A binder to this site on the dinitrogenase iron-molybdenum cofactor protein faces a mixed chemical problem. Helices, strands and loops present nonpolar side chains beside charges of both signs and exposed backbone, so covering the greasy patches also means taking water away from polar groups. Every structure and outcome described here is a computed prediction, and none comes from an assay.

Target sequence: MKVAIATEGEWVSAHFGHCPEYTLYEIEGNKVVGKTVITNPGHEPGFLPPYLARFGVACIIAGGMGYRAQQLFREMGIEPLLGVEGHVDAVIEAYVDGCLATGESFCSHGEDHECEGHAGGAS

Starting antibody Fv: VH: QVQLKESGPGLVAPSQSLSITCTVSGFSIRFVRMNWVRQPPEKGLEWLGMILPDGKTEYNSALKSRLSITKDNSKSQVFLKMNSLQTDDTARYYCAMSQFGNALAYWGQGTLVTVSA VL: NIMMTQSPSSLAVSAGEKVTMSCKSSQSLLNEEVDLNFLAWYQQKPGQSPKLLIYWADDRLSGVPDRFTGSGSGTDFTLTINSVQTEDLAVYYCHQTRYLSTFGGGTKLEIK

Structure prediction before any mutation:
């Protein structure tokens, strides 16, 4: 099982789609057994959810994510865990222990937020 | 290693309720989708429903009025309740964990429930 | 509800032969926005729980032998076993998850 974390400088990124990297953790039982960092391919907004799905990701962790991306992940059976902060290694340990604190997307509080993923929007 | 184990009553009289517990070890159920599937003897698989991480449920439309799925994250347990049992509800009942487009990646051994007068 | 039709209902082959089995859905399982087919294949050996083989129509789960191949898109899907082994004796089920989940009726594979 793999878990992806939207990553900026070893910390959870506040924005799913605009982070420089994704950290992929391989998990067996309750143990982290692997860690791989991949570069964000920098594609159009609709590209990332199926791209990460093909890596075998079961869960995506970020500070914020637009509603459309959340919907696509849920349709693919990938759970978005949002409102998360901290160092990626501490976050994954809290995830495997079942203790990870989650909340509302950091993007859910503004109507004009970039992470809302507007149709035909400027990014 | 992820392990799922169902525990149920074995024998149930018609018109009574069924309660089955799925206990999950080796992984937290807090962030995953958990499913119930049944298989009558010598027959195919029938999906019953699932519970999402936030506690929302989806049910087989034909059985929805008789089904309730709940969970207790702290005990790593998922519960199936089915009301108004009849003899054609005799089946092996499985719990299963979703992955990859809601495909069922981990299965329990199943528990046989016989509905007999 | 989405009807899933598997064919044949059963077949018998000798070890080493190629096997092809069909799964058809009453509606498209392709989500064009993500370009994924929400179709999985399972193997159930006698007396065992089902085991996931293939997800998203053509992705093999880690640890599944490469003789198992999923193919197809939309409404028509195929599971192929390129060189059947004696341990492949099982019932094979397809499963759609684009809508409320439904299983096909299964294809029973016997080894002569």
């Amino acid at each position: 099982m793999k878990v992806a974390i939207a990553t900026e400088g070893e910390w959870v990124s506040a924005h799913f789609g605009h982070c420089p990297e994704y950290t992929l953790y391989e998990i067996e039982g309750n143990k982290v057994v692997g860690k791989t960092v991949i570069t964000n391919p920098g594609h159009e907004p609709g590209f990332l959810p199926p791209y990460l799905a093909r890596f075998g990701v079961a869960c995506i962790i970020a500070g914020g994510m637009g509603y459309r991306a959340q919907q696509l992940f849920r349709e693919m059976g990938i759970e978005p865990l949002l409102g998360v902060e901290g160092h990626v290694d501490a976050v994954i340990e809290a995830y495997v222990d079942g203790c990870l604190a989650t909340g509302e997307s950091f993007c859910s509080h503004g109507e004009d937020h970039e992470c809302e993923g507007h149709a035909g929007g400027a990014s | 290693q992820v392990q799922l184990k169902e525990s149920g009553p074995g024998l149930v009289a018609p018109s009574q309720s069924l309660s089955i517990t799925c206990t999950v070890s080796g992984f937290s159920i807090r962030f995953v989708r958990m499913n119930w599937v049944r298989q009558p003897p010598e027959k195919g698989l029938e999906w019953l429903g699932m519970i999402l991480p936030d506690g929302k449920t989806e049910y087989n439309s034909a059985l929805k009025s008789r089904l309730s799925i709940t969970k207790d994250n702290s005990k790593s347990q998922v519960f199936l309740k089915m009301n108004s049992l009849q003899t054609d509800d005799t089946a092996r009942y499985y719990c299963a964990m979703s992955q990859f487009g809601n495909a069922l990646a981990y299965w329990g051994q199943g528990t046989l429930v016989t509905v007999s007068a | 509800n989405i009807m899933m039709t598997q064919s044949p209902s059963s077949l018998a082959v000798s070890a080493g032969e190629k096997v092809t089995m069909s799964c058809k859905s009453s509606q498209s399982l392709l989500n064009e926005e993500v370009d994924l087919n929400f179709l999985a294949w399972y193997q159930q050996k006698p007396g065992q729980s089902p085991k996931l083989l293939i997800y998203w129509a053509d992705d093999r789960l880690s640890g599944v032998p490469d003789r198992f191949t999923g193919s197809g898109s939309g409404t028509d899907f195929t599971l192929t076993i390129n060189s059947v082994q004696t341990e492949d004796l099982a019932v094979y089920y397809c499963h759609q998850t684009r809508y409320l989940s439904t299983f096909g009726g299964g294809t029973k594979l016997e080894i002569k």

Numbering is sequential along each chain. Antibody residues are marked heavy or light, and all others belong to the target. Each round alters the template, the best design so far.

## Round 1: heavy 33 and light 31

The changes are heavy R33Y + light N31H. Heavy Arg33 hydrogen-bonds to the backbone of target Arg74, and light Asn31 to target Glu75. The variant is a better predicted binder and becomes the template.

Heavy Tyr33 lies against target Gly77 and Glu79, hydrogen-bonding to the latter, while light His31 keeps the bond to Glu75. A ring bearing a hydroxyl plausibly suits a glycine beside a carboxylate, but either change could account for the gain.

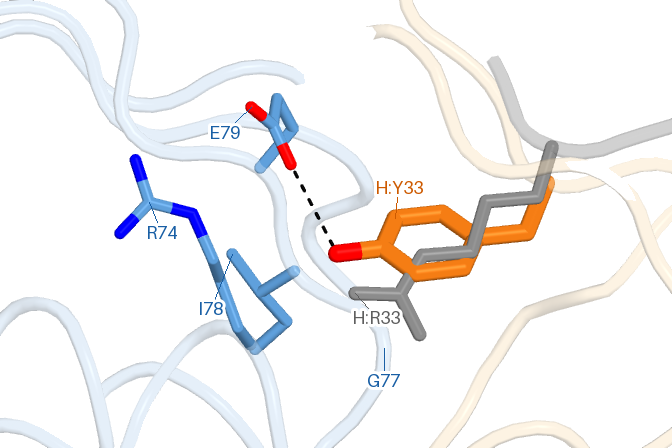
Heavy R33Y near target Arg74, Gly77 and Glu79, with the old side chain gray, the new one orange and target residues blue. Throughout, dashed lines are the polar contacts of just the one model drawn; some don't hold up in repeat predictions, and the text doesn't count them.

## Round 2: light 55

Light Y55S shortens a framework tyrosine that only grazes target Arg54. Predicted binding is about the same, and the template stays. The serine finds no steady partner, which suggests that the ring contributes little at this stage.

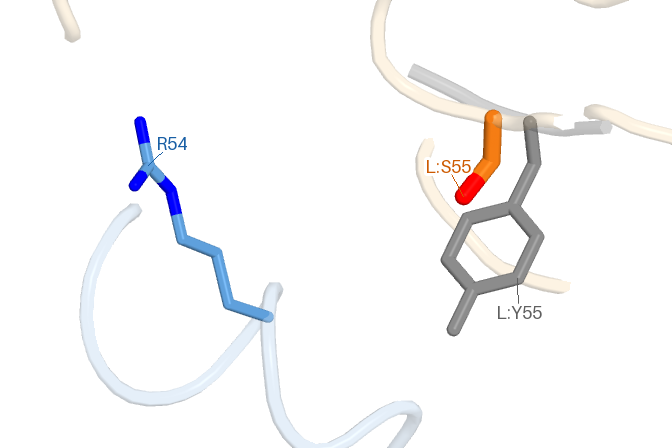
Light Y55S beside target Arg54.

## Round 3: heavy 33

Heavy Y33L replaces the tyrosine that covers target Gly77 and bonds to Glu79. This gives a poorer predicted binder, so tyrosine remains. Leucine merely brushes Gly77 and, unlike tyrosine or arginine, offers no side-chain hydrogen bond, a likely reason for the loss.

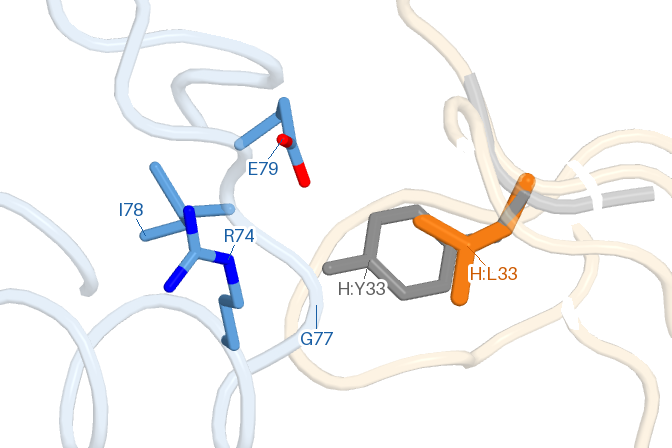
Heavy Y33L with target Arg74, Gly77, Ile78 and Glu79.

## Round 4: heavy 31 and 100

Heavy F31Q + heavy F100W exchanges two phenylalanines, the first resting on target Leu81 and Tyr95, the second on Gly56. The result, a poorer predicted binder, is set aside.

Heavy Gln31 keeps both neighbors and adds Glu79, and heavy Trp100 still meets Gly56. However, heavy Arg30 loses its hydrogen bonds to the backbone of target Gly98 and Leu100. A polar amide may sit badly on the nonpolar patch, though the bulkier tryptophan could also be responsible.

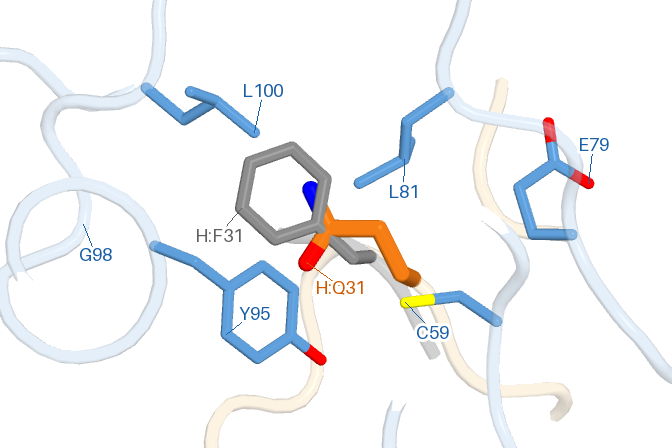
Heavy F31Q among target Glu79, Leu81, Tyr95 and Leu100.

## Round 5: heavy 106

Heavy Y106W enlarges a ring in faint contact with target Met1. The variant is a comparable predicted binder and is not adopted. Tryptophan makes no lasting contact, and the salt bridge from light Asp58 to target Arg54 disappears without evident cost.

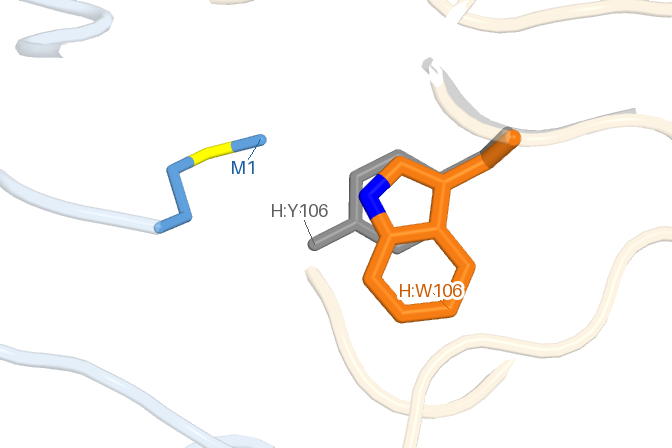
Heavy Y106W near target Met1.

## Round 6: heavy 101 and light 58

In heavy G101Y + light D58N, the outgoing glycine shares a backbone hydrogen bond with target Met76, and the aspartate pairs with Arg54. The design is a far poorer predicted binder, and the template stands.

Heavy Tyr101 preserves the backbone bond, but light Asn58 loses the salt bridge. Since that bridge vanishes harmlessly in round 5, crowding or strain from replacing glycine seems the likelier cause, although neither change is tested alone.

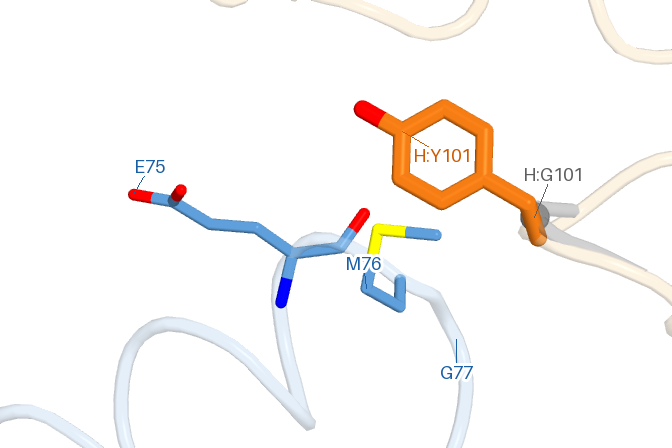
Heavy G101Y alongside target Glu75, Met76 and Gly77.

## Round 7: heavy 33 and 106

Heavy Y33R + heavy Y106W replaces one tyrosine engaged with target Gly77 and Glu79 and another that skims Met1. Predicted binding hardly moves, so the template is kept.

Heavy Arg33 regains its bond to the backbone of Arg74, and heavy Trp106 again lacks a steady partner. Arginine and tyrosine appear to be alternative polar solutions, hinting that light His31 contributes to the gain in round 1.

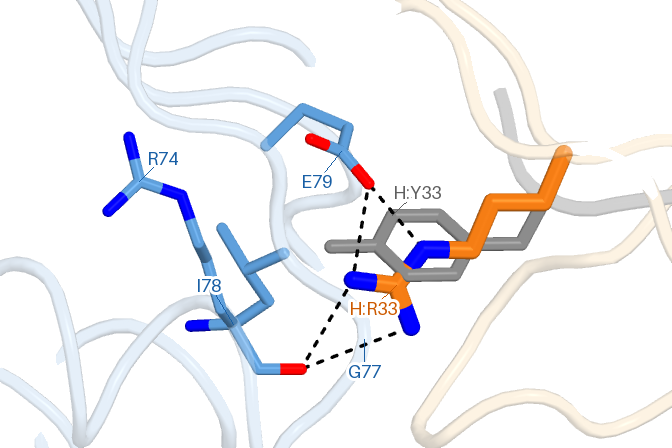
Heavy Y33R facing target Arg74, Gly77 and Glu79.

## Round 8: heavy 27

Heavy F27H alters a residue nestled against target Met1, Ile27 and Tyr95, with its backbone bonded to Asn30. A better predicted binder results, and it becomes the template.

Histidine retains all these contacts and adds a hydrogen bond to Tyr95, while heavy Tyr106 settles against Met1. The imidazole probably helps by remaining a flat packing surface while giving the target's tyrosine a polar partner.

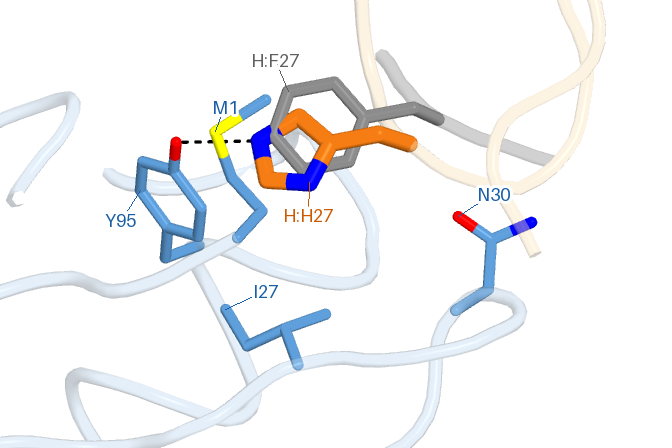
Heavy F27H among target Met1, Ile27, Asn30 and Tyr95.

## Round 9: heavy 33 and light 38

Heavy Y33H + light F38W swaps the ring on target Gly77 and Glu79 and the ring on Glu75 and Met76. The pair makes a far poorer predicted binder and is dropped.

Light Trp38 keeps the same neighbors, whereas heavy His33 scarcely reaches the target and lacks the bond to Glu79. Histidine may be too short here, or tryptophan too large for its place.

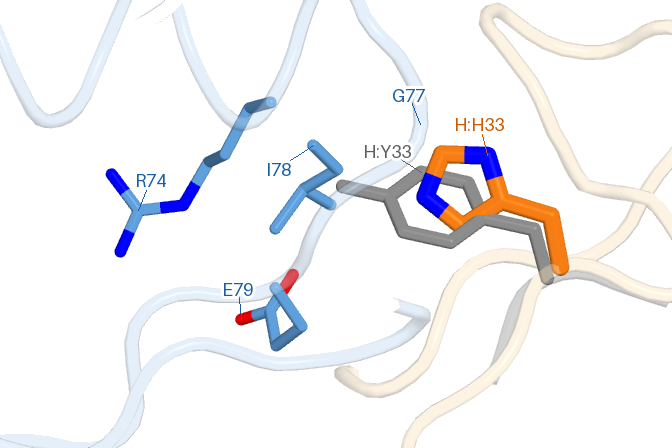
Heavy Y33H near target Arg74, Gly77 and Glu79.

## Round 10: light 59

Light D59Q removes a negative charge that, in this template, only just meets target Arg54. The variant is neither a better nor a poorer predicted binder, and aspartate stays. Glutamine touches Arg54 just as lightly, so the charge seems dispensable here.

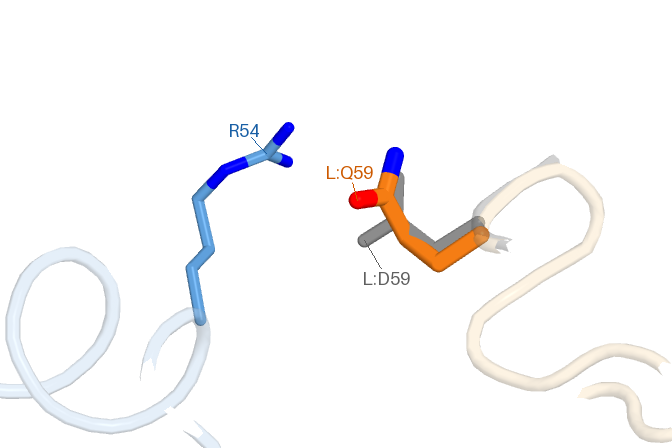
Light D59Q beside target Arg54.

## Round 11: heavy 53 and 106

Heavy P53R + heavy Y106N replaces a proline resting on target Glu79 and a tyrosine resting on Met1. This is a poorer predicted binder, and neither change is kept.

Heavy Arg53 gains a salt bridge with Glu79 and hydrogen bonds to Thr102 and the backbone of Pro80, while heavy Asn106 loses Met1. The new bonds may not repay the cost of desolvating and ordering arginine, or the lost packing may outweigh them.

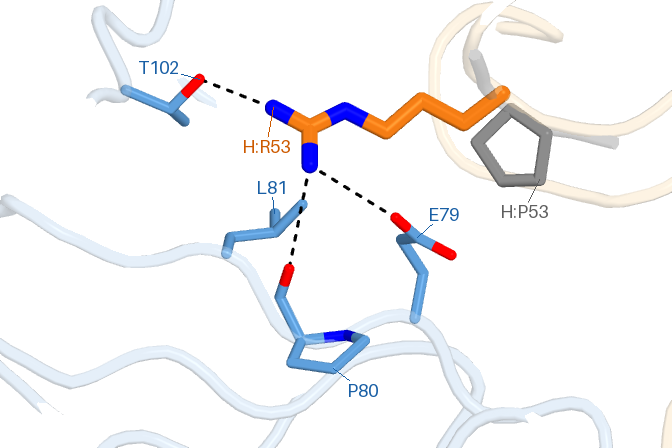
Heavy P53R with target Glu79, Pro80, Leu81 and Thr102.

## Round 12: heavy 31 and light 55

Heavy F31L + light Y55R removes a phenylalanine seated on target Leu81, Tyr95 and Leu100 and a tyrosine grazing Arg54. The outcome is a far poorer predicted binder, leaving the template as it is.

Heavy Leu31 keeps Tyr95 but trades the two leucines for Cys59 and Glu79, and heavy Gly26 and heavy His27 lose their hydrogen bonds. Light Arg55 brings a positive charge close to target Arg54. Both disturbed packing and repulsion are plausible causes.

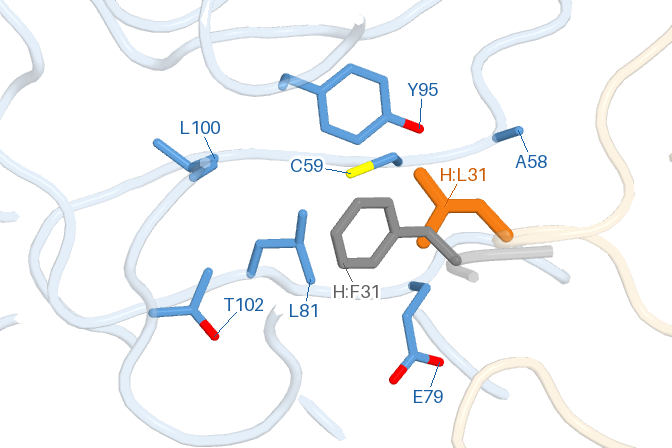
Heavy F31L among target Cys59, Glu79, Leu81, Tyr95 and Leu100.

## Round 13: heavy 102 and 106

Heavy N102H + heavy Y106W changes an asparagine loosely adjoining target Arg74 through Gly77 and the tyrosine on Met1. As a predicted binder the variant is level with the template, which is retained.

Heavy His102 bonds to the backbone of Arg74 and Gly77, and heavy Trp106 lies on Met1. The contacts do not explain why the added bonds bring no gain.

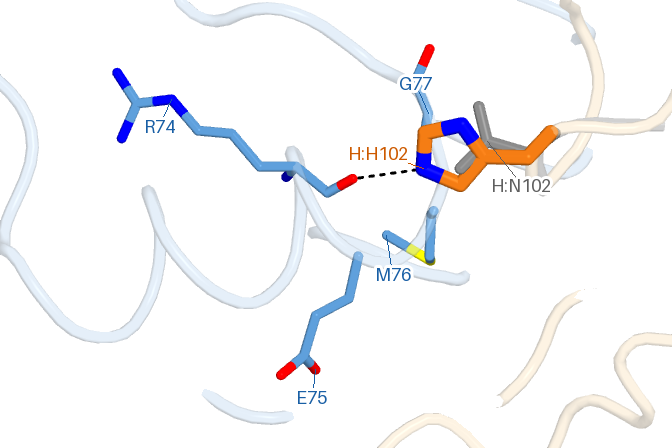
Heavy N102H along target Arg74, Glu75, Met76 and Gly77.

## Round 14: heavy 53 and 100

Heavy P53A + heavy F100S replaces the proline on target Glu79 and the phenylalanine on Gly56. Together they give a better predicted binder, the new template.

Heavy Ala53 still meets Glu79. Heavy Ser100 fits against target Ala53, Gly56 and Ile78, hydrogen-bonds to the backbone of target Ala53, and pairs its own backbone with Val57. Elsewhere, heavy Gly26 gains a bond to Gly29 and heavy Tyr106 bonds to Met1 and Glu28, while heavy Gln99 loses one to Gly56. The small serine probably lets the loop approach more closely, though alanine may share the credit.

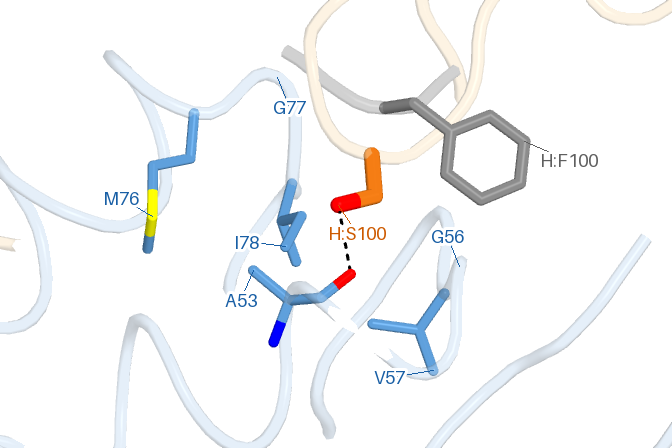
Heavy F100S with target Ala53, Gly56, Val57 and Ile78.

## Round 15: heavy 106

Heavy Y106F takes the hydroxyl from a tyrosine bonded to target Glu28 and the backbone of Met1. Predicted binding is essentially unchanged, and tyrosine is kept. Phenylalanine loses both bonds yet still leans on Met1, suggesting that they offer little advantage over bonds to water.

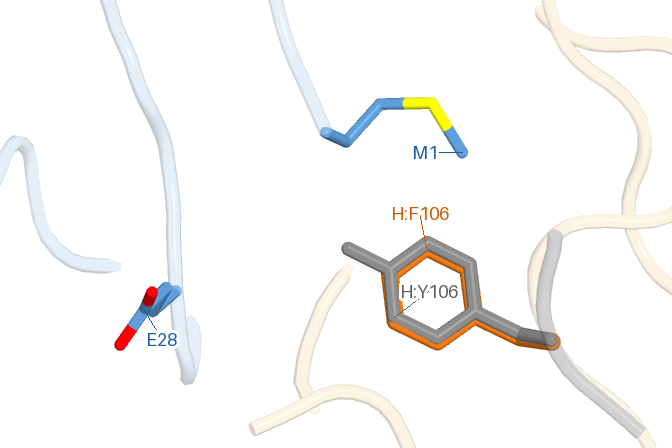
Heavy Y106F near target Met1 and Glu28.

## Round 16: heavy 26 and 100

Heavy G26V + heavy S100F replaces a glycine bonded to the backbone of target Gly29 and Asn30 and a serine bonded to that of target Ala53 and Val57. The variant is a poorer predicted binder and is discarded.

All those bonds disappear, leaving heavy Val26 against Gly29 and heavy Phe100 against Gly56. Heavy His27 also loses Met1, Ile27 and its bond to Tyr95. Bulk at either position may prevent a close backbone approach.

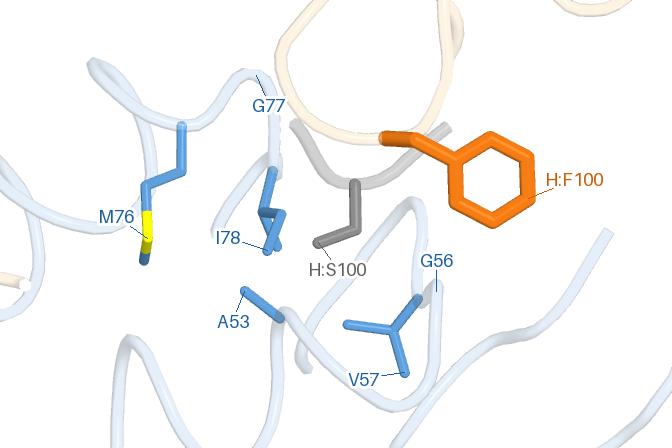
Heavy S100F beside target Ala53, Gly56, Val57 and Ile78.

## What the site asks of a binder

The best design is the template from round 14, a far better predicted binder than the start. It carries heavy F27H + R33Y + P53A + F100S and light N31H.

Final sequence: VH: QVQLKESGPGLVAPSQSLSITCTVSGHSIRFVYMNWVRQPPEKGLEWLGMILADGKTEYNSALKSRLSITKDNSKSQVFLKMNSLQTDDTARYYCAMSQSGNALAYWGQGTLVTVSA VL: NIMMTQSPSSLAVSAGEKVTMSCKSSQSLLHEEVDLNFLAWYQQKPGQSPKLLIYWADDRLSGVPDRFTGSGSGTDFTLTINSVQTEDLAVYYCHQTRYLSTFGGGTKLEIK

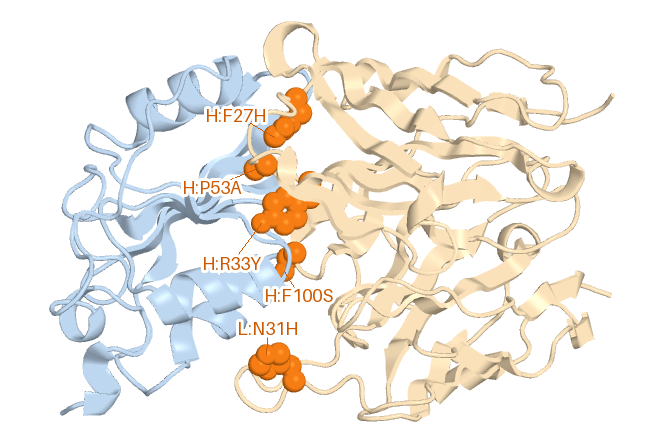
The final complex, with the target pale blue, the antibody pale orange and side chains that differ from the start as orange spheres.

The predictions favor side chains that combine fit with a well-placed polar group: histidine at heavy 27 against target Tyr95, and tyrosine or arginine at heavy 33. On the less certain evidence of paired changes, they favor phenylalanine at heavy 31 on the nonpolar patch, histidine at light 31, alanine at heavy 53, and small residues at heavy 26, 100 and 101, where backbone meets backbone.

In the model, light Val34, light Phe38 and light Trp56 cover target Met76, while light-chain carboxylates face Arg54 and Arg68. Heavy 106 accepts each aromatic residue tried. The predictions argue against leucine at heavy 33 and, more tentatively, against bulk at the backbone contacts or positive charge near target Arg54. Extra hydrogen bonds alone do not ensure a better predicted binder.